# A helical minibinder against a MoaD/ThiS family protein

The starting design was a 75-residue minibinder that laid two helices against a MoaD/ThiS family protein from Flavobacteriaceae. All structures and binding effects described here came from computation, not experiment.

Target sequence: MEITILTFGILSDLLEKEEFQVQLTPEMNVLNFKQYLLENFSKLNGYSNFSVAINETYASDDTIIKEKDIIALIPPVSGG

Starting design: DEAVRRFIARVLFFLKIALRLIREIRREARSGSSRAAARLYKLAERLESALEILPSEVRRFRRRRARRRRRRRRR

Structure prediction before any mutation:
């Protein structure tokens, strides 16, 4: 299934893209998706605690990603 | 300008996330469930993250425009 990924904040700089598409296996959940990103985009290793929002709503790790979902990668709160 | 439109669309997308988080916080505060405190803390953290992104998006947008103005190279 093809998924559109939006990046925000420092993640846009690290990935050098504000938007891109990836092919994911069906019924992948958010947890597996985060692992996929960390394995395939090594520049994210310093920001492994980023959050995922699906269709404008923060998603739990158990949430199943569906075809044509729009996924946003949101960097963690900066310390201070 | 296409860059401006994209920037506005990204900001609006993020504002919708923040509004939904506020609605969830209000719902959790009224639920009175035993786990509400933990969920409220998590929701507040997410709201902070969302609110920190907007200044970052503005700064990044400004950097891109500054780079375009400096496209003229020293030689």
């Amino acid at each position: 299934m093809e998924i559109t990924i939006l990046t925000f904040g420092i993640l846009s700089d690290l990935l050098e893209k504000e938007e891109f598409q990836v092919q994911l296996t069906p019924e992948m959940n958010v947890l597996n998706f985060k692992q996929y990103l960390l394995e395939n985009f090594s520049k994210l290793n310093g920001y492994s605690n980023f959050s995922v929002a699906i269709n404008e709503t923060y998603a739990s790790d158990d949430t199943i990603i569906k075809e044509k979902d729009i996924i946003a990668l949101i960097p963690p709160v900066s310390g201070g | 300008d296409e860059a401006v439109r994209r920037f506005i669309a990204r900001v609006l997308f993020f504002l919708k996330i923040a509004l939904r988080l506020i609605r969830e916080i209000r719902r959790e505060a009224r639920s009175g469930s035993s786990r509400a405190a933990a969920r409220l803390y998590k929701l507040a953290e997410r709201l902070e993250s969302a609110l920190e992104i907007l200044p970052s998006e503005v700064r990044r947008f400004r950097r891109r425009r500054a780079r375009r103005r400096r496209r003229r190279r020293r030689r």

Helix 1 crossed the target's strands, setting binder F13 and F14 on a hydrophobic patch formed by target L6, F8, I70, A72 and I74. On one side, binder R10 hydrogen-bonded to the backbone of target T7 and E18; on the other, binder I17 and L21 rested on target Y58. Helix 2 placed I53 against target F8 and P75, while binder R60 and R64 formed salt bridges with target D13 and E18, respectively.

Each trial mutated the working design, the best one up to that point, and was compared with it.

## Trial 1: R20N+A50V+S56Q

R20N+A50V+S56Q left the binder with tighter predicted binding and was carried forward. Binder N20 exchanged the arginine's salt bridge to target E56 and hydrogen bond to T57 for a hydrogen bond to the E56 backbone. The larger V50 packed against target Y58, which alanine had only grazed, while binder position 56 stayed marginal. Either new contact could have helped; neither was tested alone.

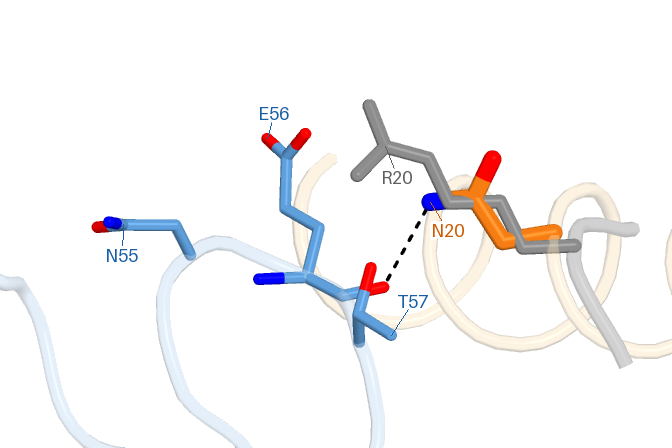
R20N beside target N55, E56 and T57, with the old side chain gray, the new one orange and target residues blue. These views use one predicted model apiece and draw its polar contacts as dashes; a bond that most other predictions lack is treated as absent in the text.

## Trial 2: I17L

With I17L, the binder was predicted to bind about as before, and the mutation was not kept. Leucine preserved the packing against target E56 and Y58 and also reached A53 and T57, but this wider footprint alone brought no clear benefit.

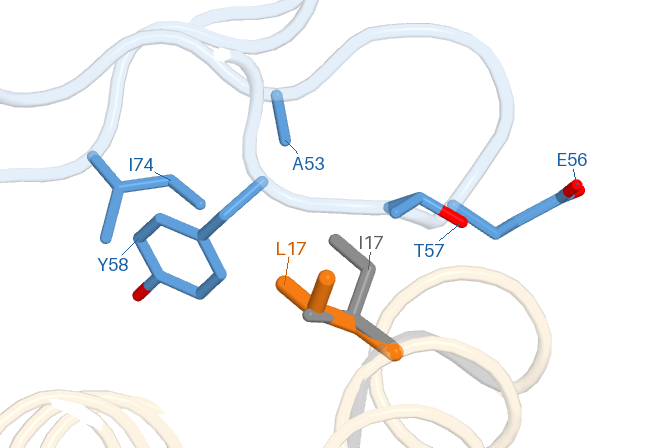
I17L among target A53, E56, T57, Y58 and I74.

## Trial 3: R10A+N20A+L21N

The R10A+N20A+L21N variant seemed, as modelled, to bind far less strongly than the working design, and it could not be placed reliably on the target. The alanines removed side chains that had hydrogen-bonded to the backbone of target T7, E18 and E56, and a polar asparagine replaced the leucine on target Y58. Any of these losses might have contributed.

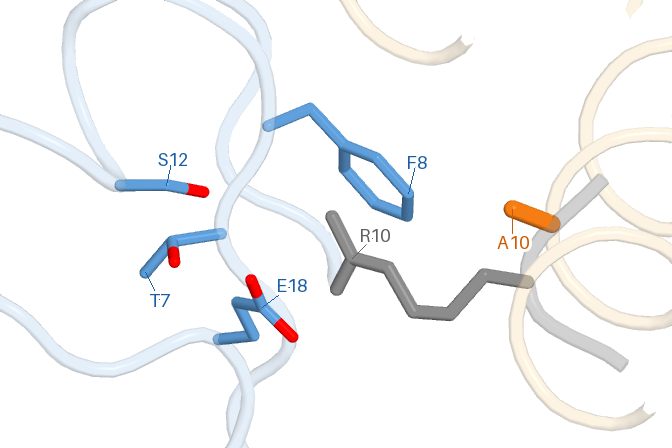
R10A near target T7, F8, S12 and E18.

## Trial 4: F13W+K16R+R46L

Introduced together, F13W+K16R+R46L roughly conserved the predicted affinity and were not retained. Binder W13 reached target A53 and N55 but left F8, binder R16 added a salt bridge to target E56, and L46 stayed on target Y58. Elsewhere, binder K42 engaged target S51 and Y58, while binder F14, S49 and V50 lost packing. Gains and losses may have cancelled.

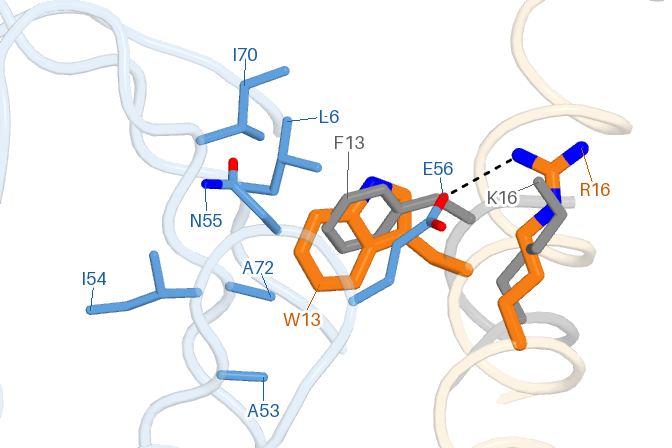
F13W and K16R with target L6, A53, N55, E56, I70 and A72.

## Trial 5: R10V

The R10V variant was computed to bind less tightly than the working design. Valine still touched target F8 but could offer neither the salt bridge to target E18 nor the hydrogen bonds to the T7 and E18 backbone. Binder F14 also slipped off target I74. This single mutation suggested that arginine's reach and polar tip mattered beyond its packing.

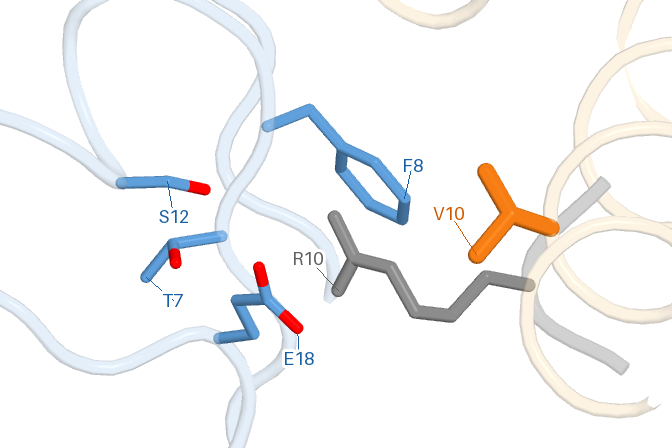
R10V beside target T7, F8, S12 and E18.

## Trial 6: K16R

K16R left predicted binding about as tight as before, so lysine stayed. Arginine kept the packing against target E56 and added a salt bridge to it. Such pairs often yield little at a protein surface, where water already stabilizes both charges.

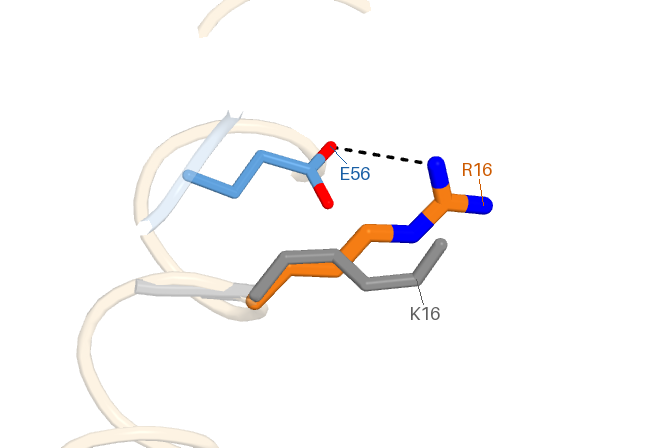
K16R next to target E56.

## Trial 7: R10Y+F13L+R60Q

Carrying R10Y+F13L+R60Q, the binder was expected to bind far less readily, and no dependable complex emerged. The mutations removed positive charges paired with target E18 and D13 and shrank the side chain covering target L6, F8, I70 and A72. Trial 5 made the loss of binder R10 a plausible contributor.

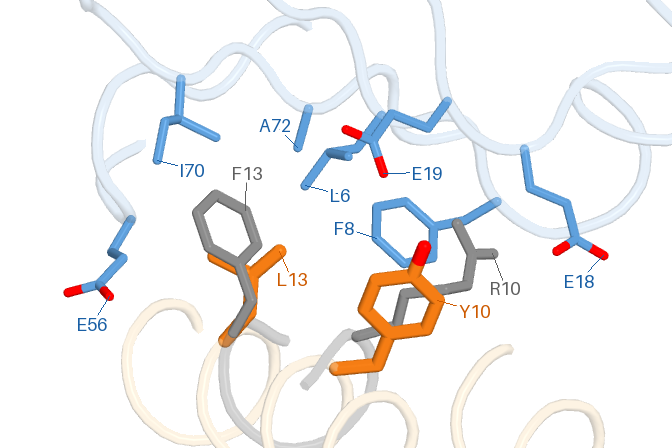
F13L and R10Y with target L6, F8, E18, E56, I70 and A72.

## Trial 8: E48R

In the model, the E48R variant appeared to bind about as strongly as the working design, which was left unchanged. Glutamate had rested against target V77, whereas arginine only brushed it. Charge at this binder position apparently mattered little.

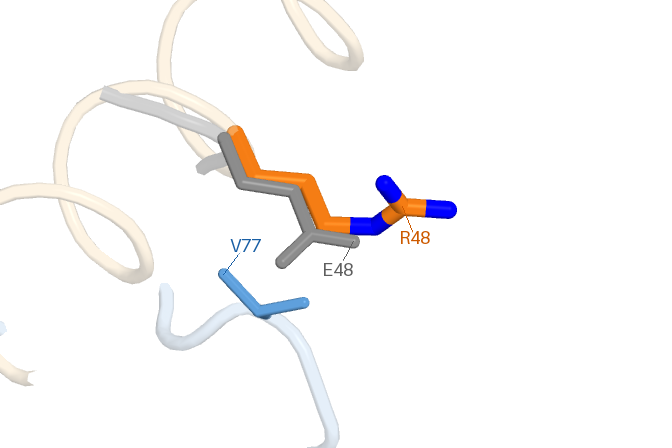
E48R next to target V77.

## Trial 9: L21Y+E52D+I53R

L21Y+E52D+I53R severely compromised the computed affinity and left the binding arrangement uncertain. Binder L21 had lain on target Y58, E52 had hydrogen-bonded to the backbone of target S78, and I53 had covered target P75. A bulkier ring, a shorter acid or a charge at a nonpolar contact could each have disturbed the fit.

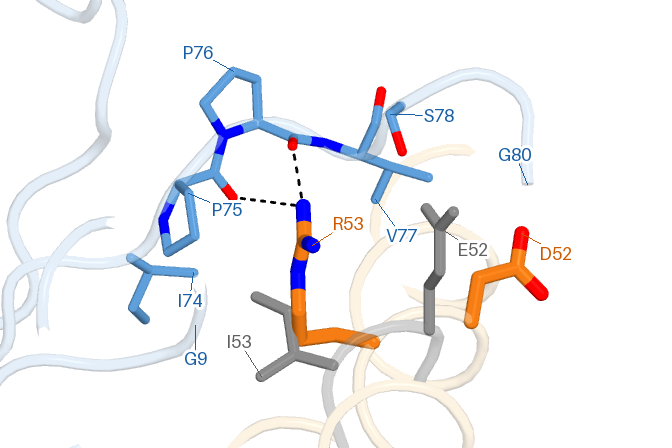
I53R and E52D near target G9, I74, P75, P76, V77 and S78.

## Trial 10: E48F

The E48F variant was predicted to bind about as tightly as the working design and was set aside. Phenylalanine made no lasting contact with the target. Together with E48R, this suggested that the glutamate's touch on target V77 was dispensable.

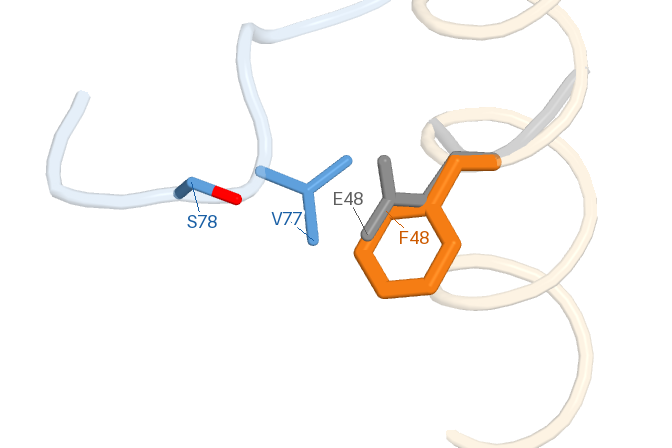
E48F near target V77 and S78.

## Trial 11: L21W+S49L+I53W

L21W+S49L+I53W left modelled binding far weaker, without a trustworthy placement of the binder. Each mutation enlarged a side chain already touching target Y58, V77 or P75, and S49L also removed a hydrogen bond to the target's P75 backbone. Crowding was a reasonable but unconfirmed explanation.

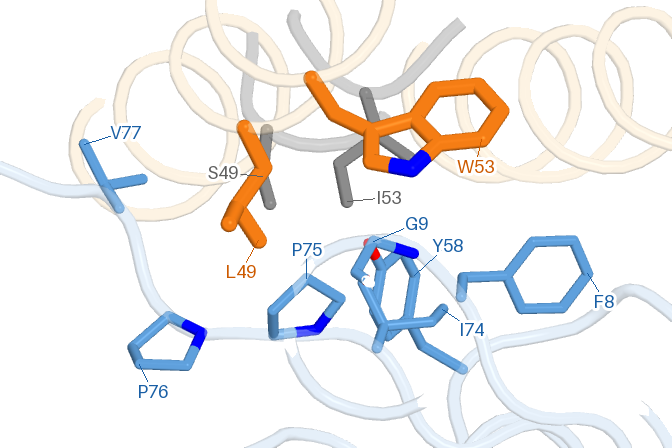
S49L and I53W with target F8, Y58, I74, P75 and V77.

## Trial 12: F14K+I53V+R60Q

With F14K+I53V+R60Q, the binder was predicted to engage the target far less readily, and its position was unresolved. Lysine put a charge where phenylalanine had covered target F8 and I74, valine offered less surface to target P75, and glutamine could not form the salt bridge to target D13. Their separate costs remained unknown.

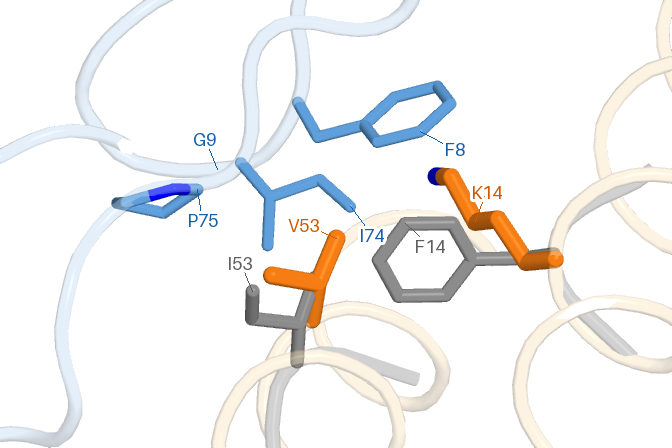
I53V and F14K beside target F8, G9, I74 and P75.

## Trial 13: N20F+E45Q+E52R

The N20F+E45Q+E52R variant seemed, by prediction, to bind less strongly than the working design. Binder F20 leaned on target T57 in place of the hydrogen bond to the E56 backbone, and binder R52 lost the hydrogen bond to target S78. Binder position 45 remained peripheral. The lost polar contacts may have mattered, but neither was isolated.

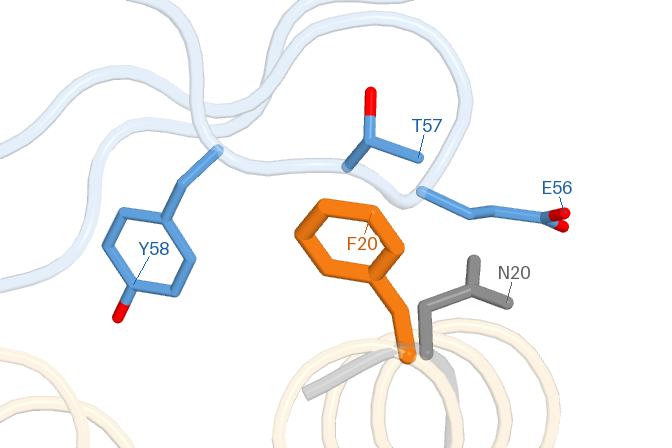
N20F beside target E56, T57 and Y58.

## Trial 14: F14M

Introduced alone, F14M improved the predicted affinity and joined the working design. Methionine kept the contact with target F8 but lost that with I74, so the contacts did not explain the gain. A flexible hydrophobic chain may have fitted more comfortably than a rigid ring.

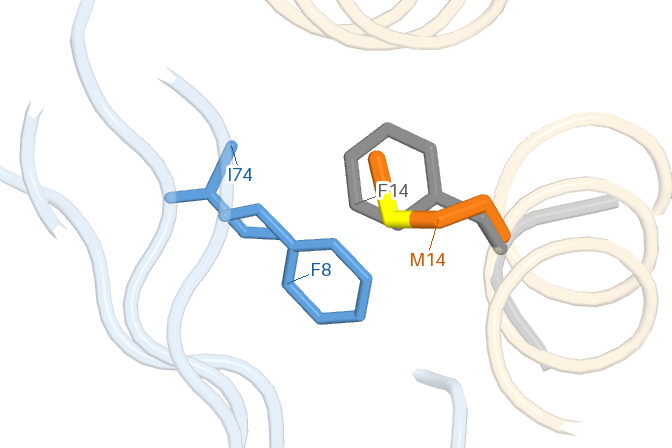
F14M with target F8 and I74.

## Trial 15: F13Y+I53R+Q56L

The F13Y+I53R+Q56L variant was computed to bind less tightly than the working design. Binder Y13 gained hydrogen bonds to the target backbone at A53, N55, E56 and I70, as did binder R53 at target P75 and P76; L56 hardly touched the target. However, both Y13 and R53 left target F8, and binder R10 and S49 lost hydrogen bonds to the target backbone. The new bonds may not have repaid these losses and the cost of burying polar groups.

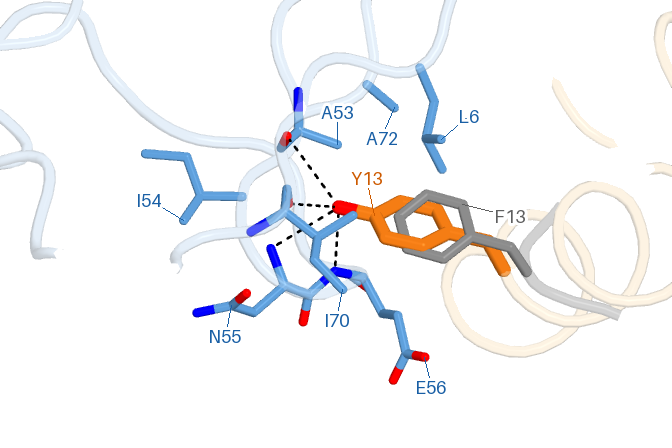
F13Y among target L6, A53, N55, E56, I70 and A72.

## Trial 16: I17F+E24T+E57F

I17F+E24T+E57F left predicted binding much weaker and gave no convincing complex. A ring at binder position 17 may have crowded target E56 and Y58. E57F removed a like charge near target E18, but also the carboxylate that had hydrogen-bonded to the backbone of target G9. Binder E24 had scarcely reached target T57.

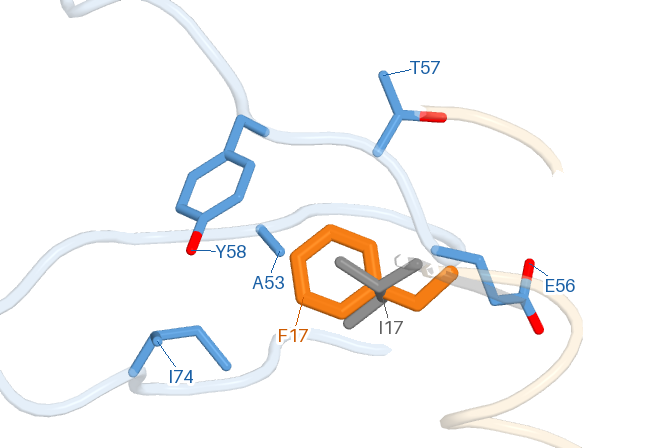
I17F among target A53, E56, T57, Y58 and I74.

## Trial 17: I17L+S49V+R60K

Bearing I17L+S49V+R60K, the binder was expected to bind more readily, and all three mutations were kept. L17 extended its packing to target A53, T57 and I74, and binder M14 regained target I74. V49 stayed on target V77 without serine's hydrogen bond, while K60 kept the salt bridge to target D13 and bonded to the G9 backbone. Binder E48 and E52 lost their holds on target V77 and S78. Since I17L alone had been neutral, the gain presumably depended on its companions or on the earlier F14M.

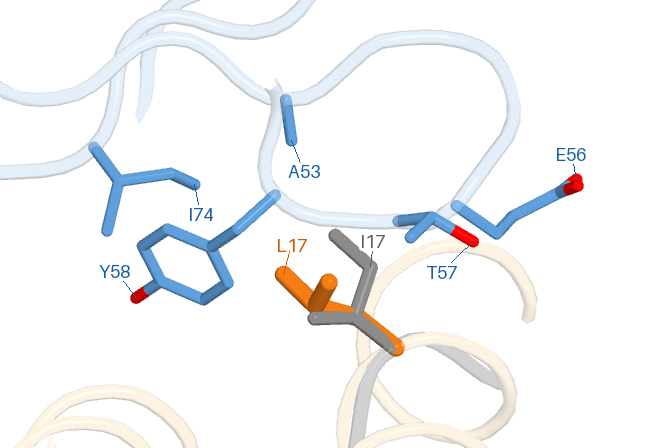
I17L with target A53, E56, T57, Y58 and I74.

## Trial 18: M14L+E24Y+E57H

As modelled, the M14L+E24Y+E57H variant appeared to bind far less strongly than the working design. Binder L14 held target F8 but lost I74, and binder H57 gave up the glutamate's packing on target F8. Y24 gained a contact with target T57. Losing I74 was unlikely to be the whole explanation, because F14M had lost it too.

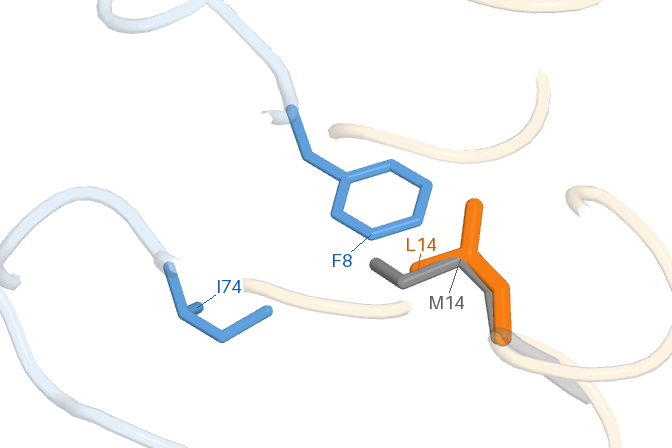
M14L with target F8 and I74.

## Trial 19: L17I+E45V+I53F

Placed in the binder, L17I+E45V+I53F greatly reduced the predicted affinity. I17 withdrew from target A53, T57 and I74, while V45 stayed on target V77. F53 added contacts with target G9 and I74, but binder M14 lost target I74 and binder E57 lost target F8. The larger ring may have displaced its neighbours.

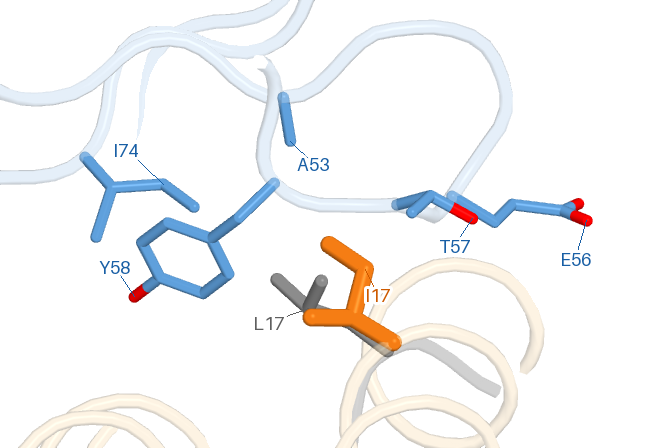
L17I among target A53, E56, T57, Y58 and I74.

## The final design: F14M+I17L+R20N+S49V+A50V+S56Q+R60K

The best design came from trial 17 and included the mutations of trials 1 and 14. It was predicted to bind far better than the starting design, with a confidently modelled interface.

Final design: DEAVRRFIARVLFMLKLALNLIREIRREARSGSSRAAARLYKLAERLEVVLEILPQEVRKFRRRRARRRRRRRRR

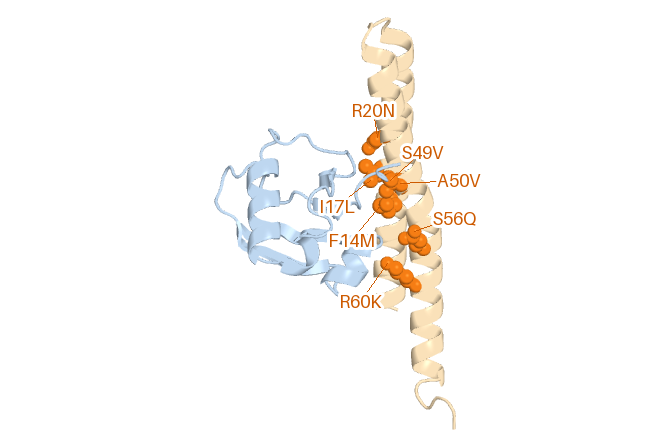
The final complex, with the target pale blue, the binder pale orange and side chains that differ from the start as orange spheres.

## What this target wants from a binder

The predictions favored a closely fitted hydrophobic centre: binder F13 on target L6, F8, I70 and A72, a flexible M14 on target F8 and I74, and I53 on target F8 and P75. Aliphatic side chains at binder positions 17, 21 and 50 covered target Y58, and V49 covered target V77.

Around that centre, they favored arginine at binder position 10, engaging both target E18 and the nearby backbone. The best design also kept positive charges at 60 and 64, facing target D13 and E18, and a compact hydrogen-bonding residue at 20. Binder position 48 was tolerant, and 16 accepted lysine or arginine.

The predictions argued against replacing binder R10. Less certainly, because these mutations came in groups, they disfavored aromatic or charged residues at 53, a charge at 14, glutamine at 60, and replacing binder L21 or E57. Extra contacts did not reliably improve predicted binding, especially when packing on target F8 was given up to make them.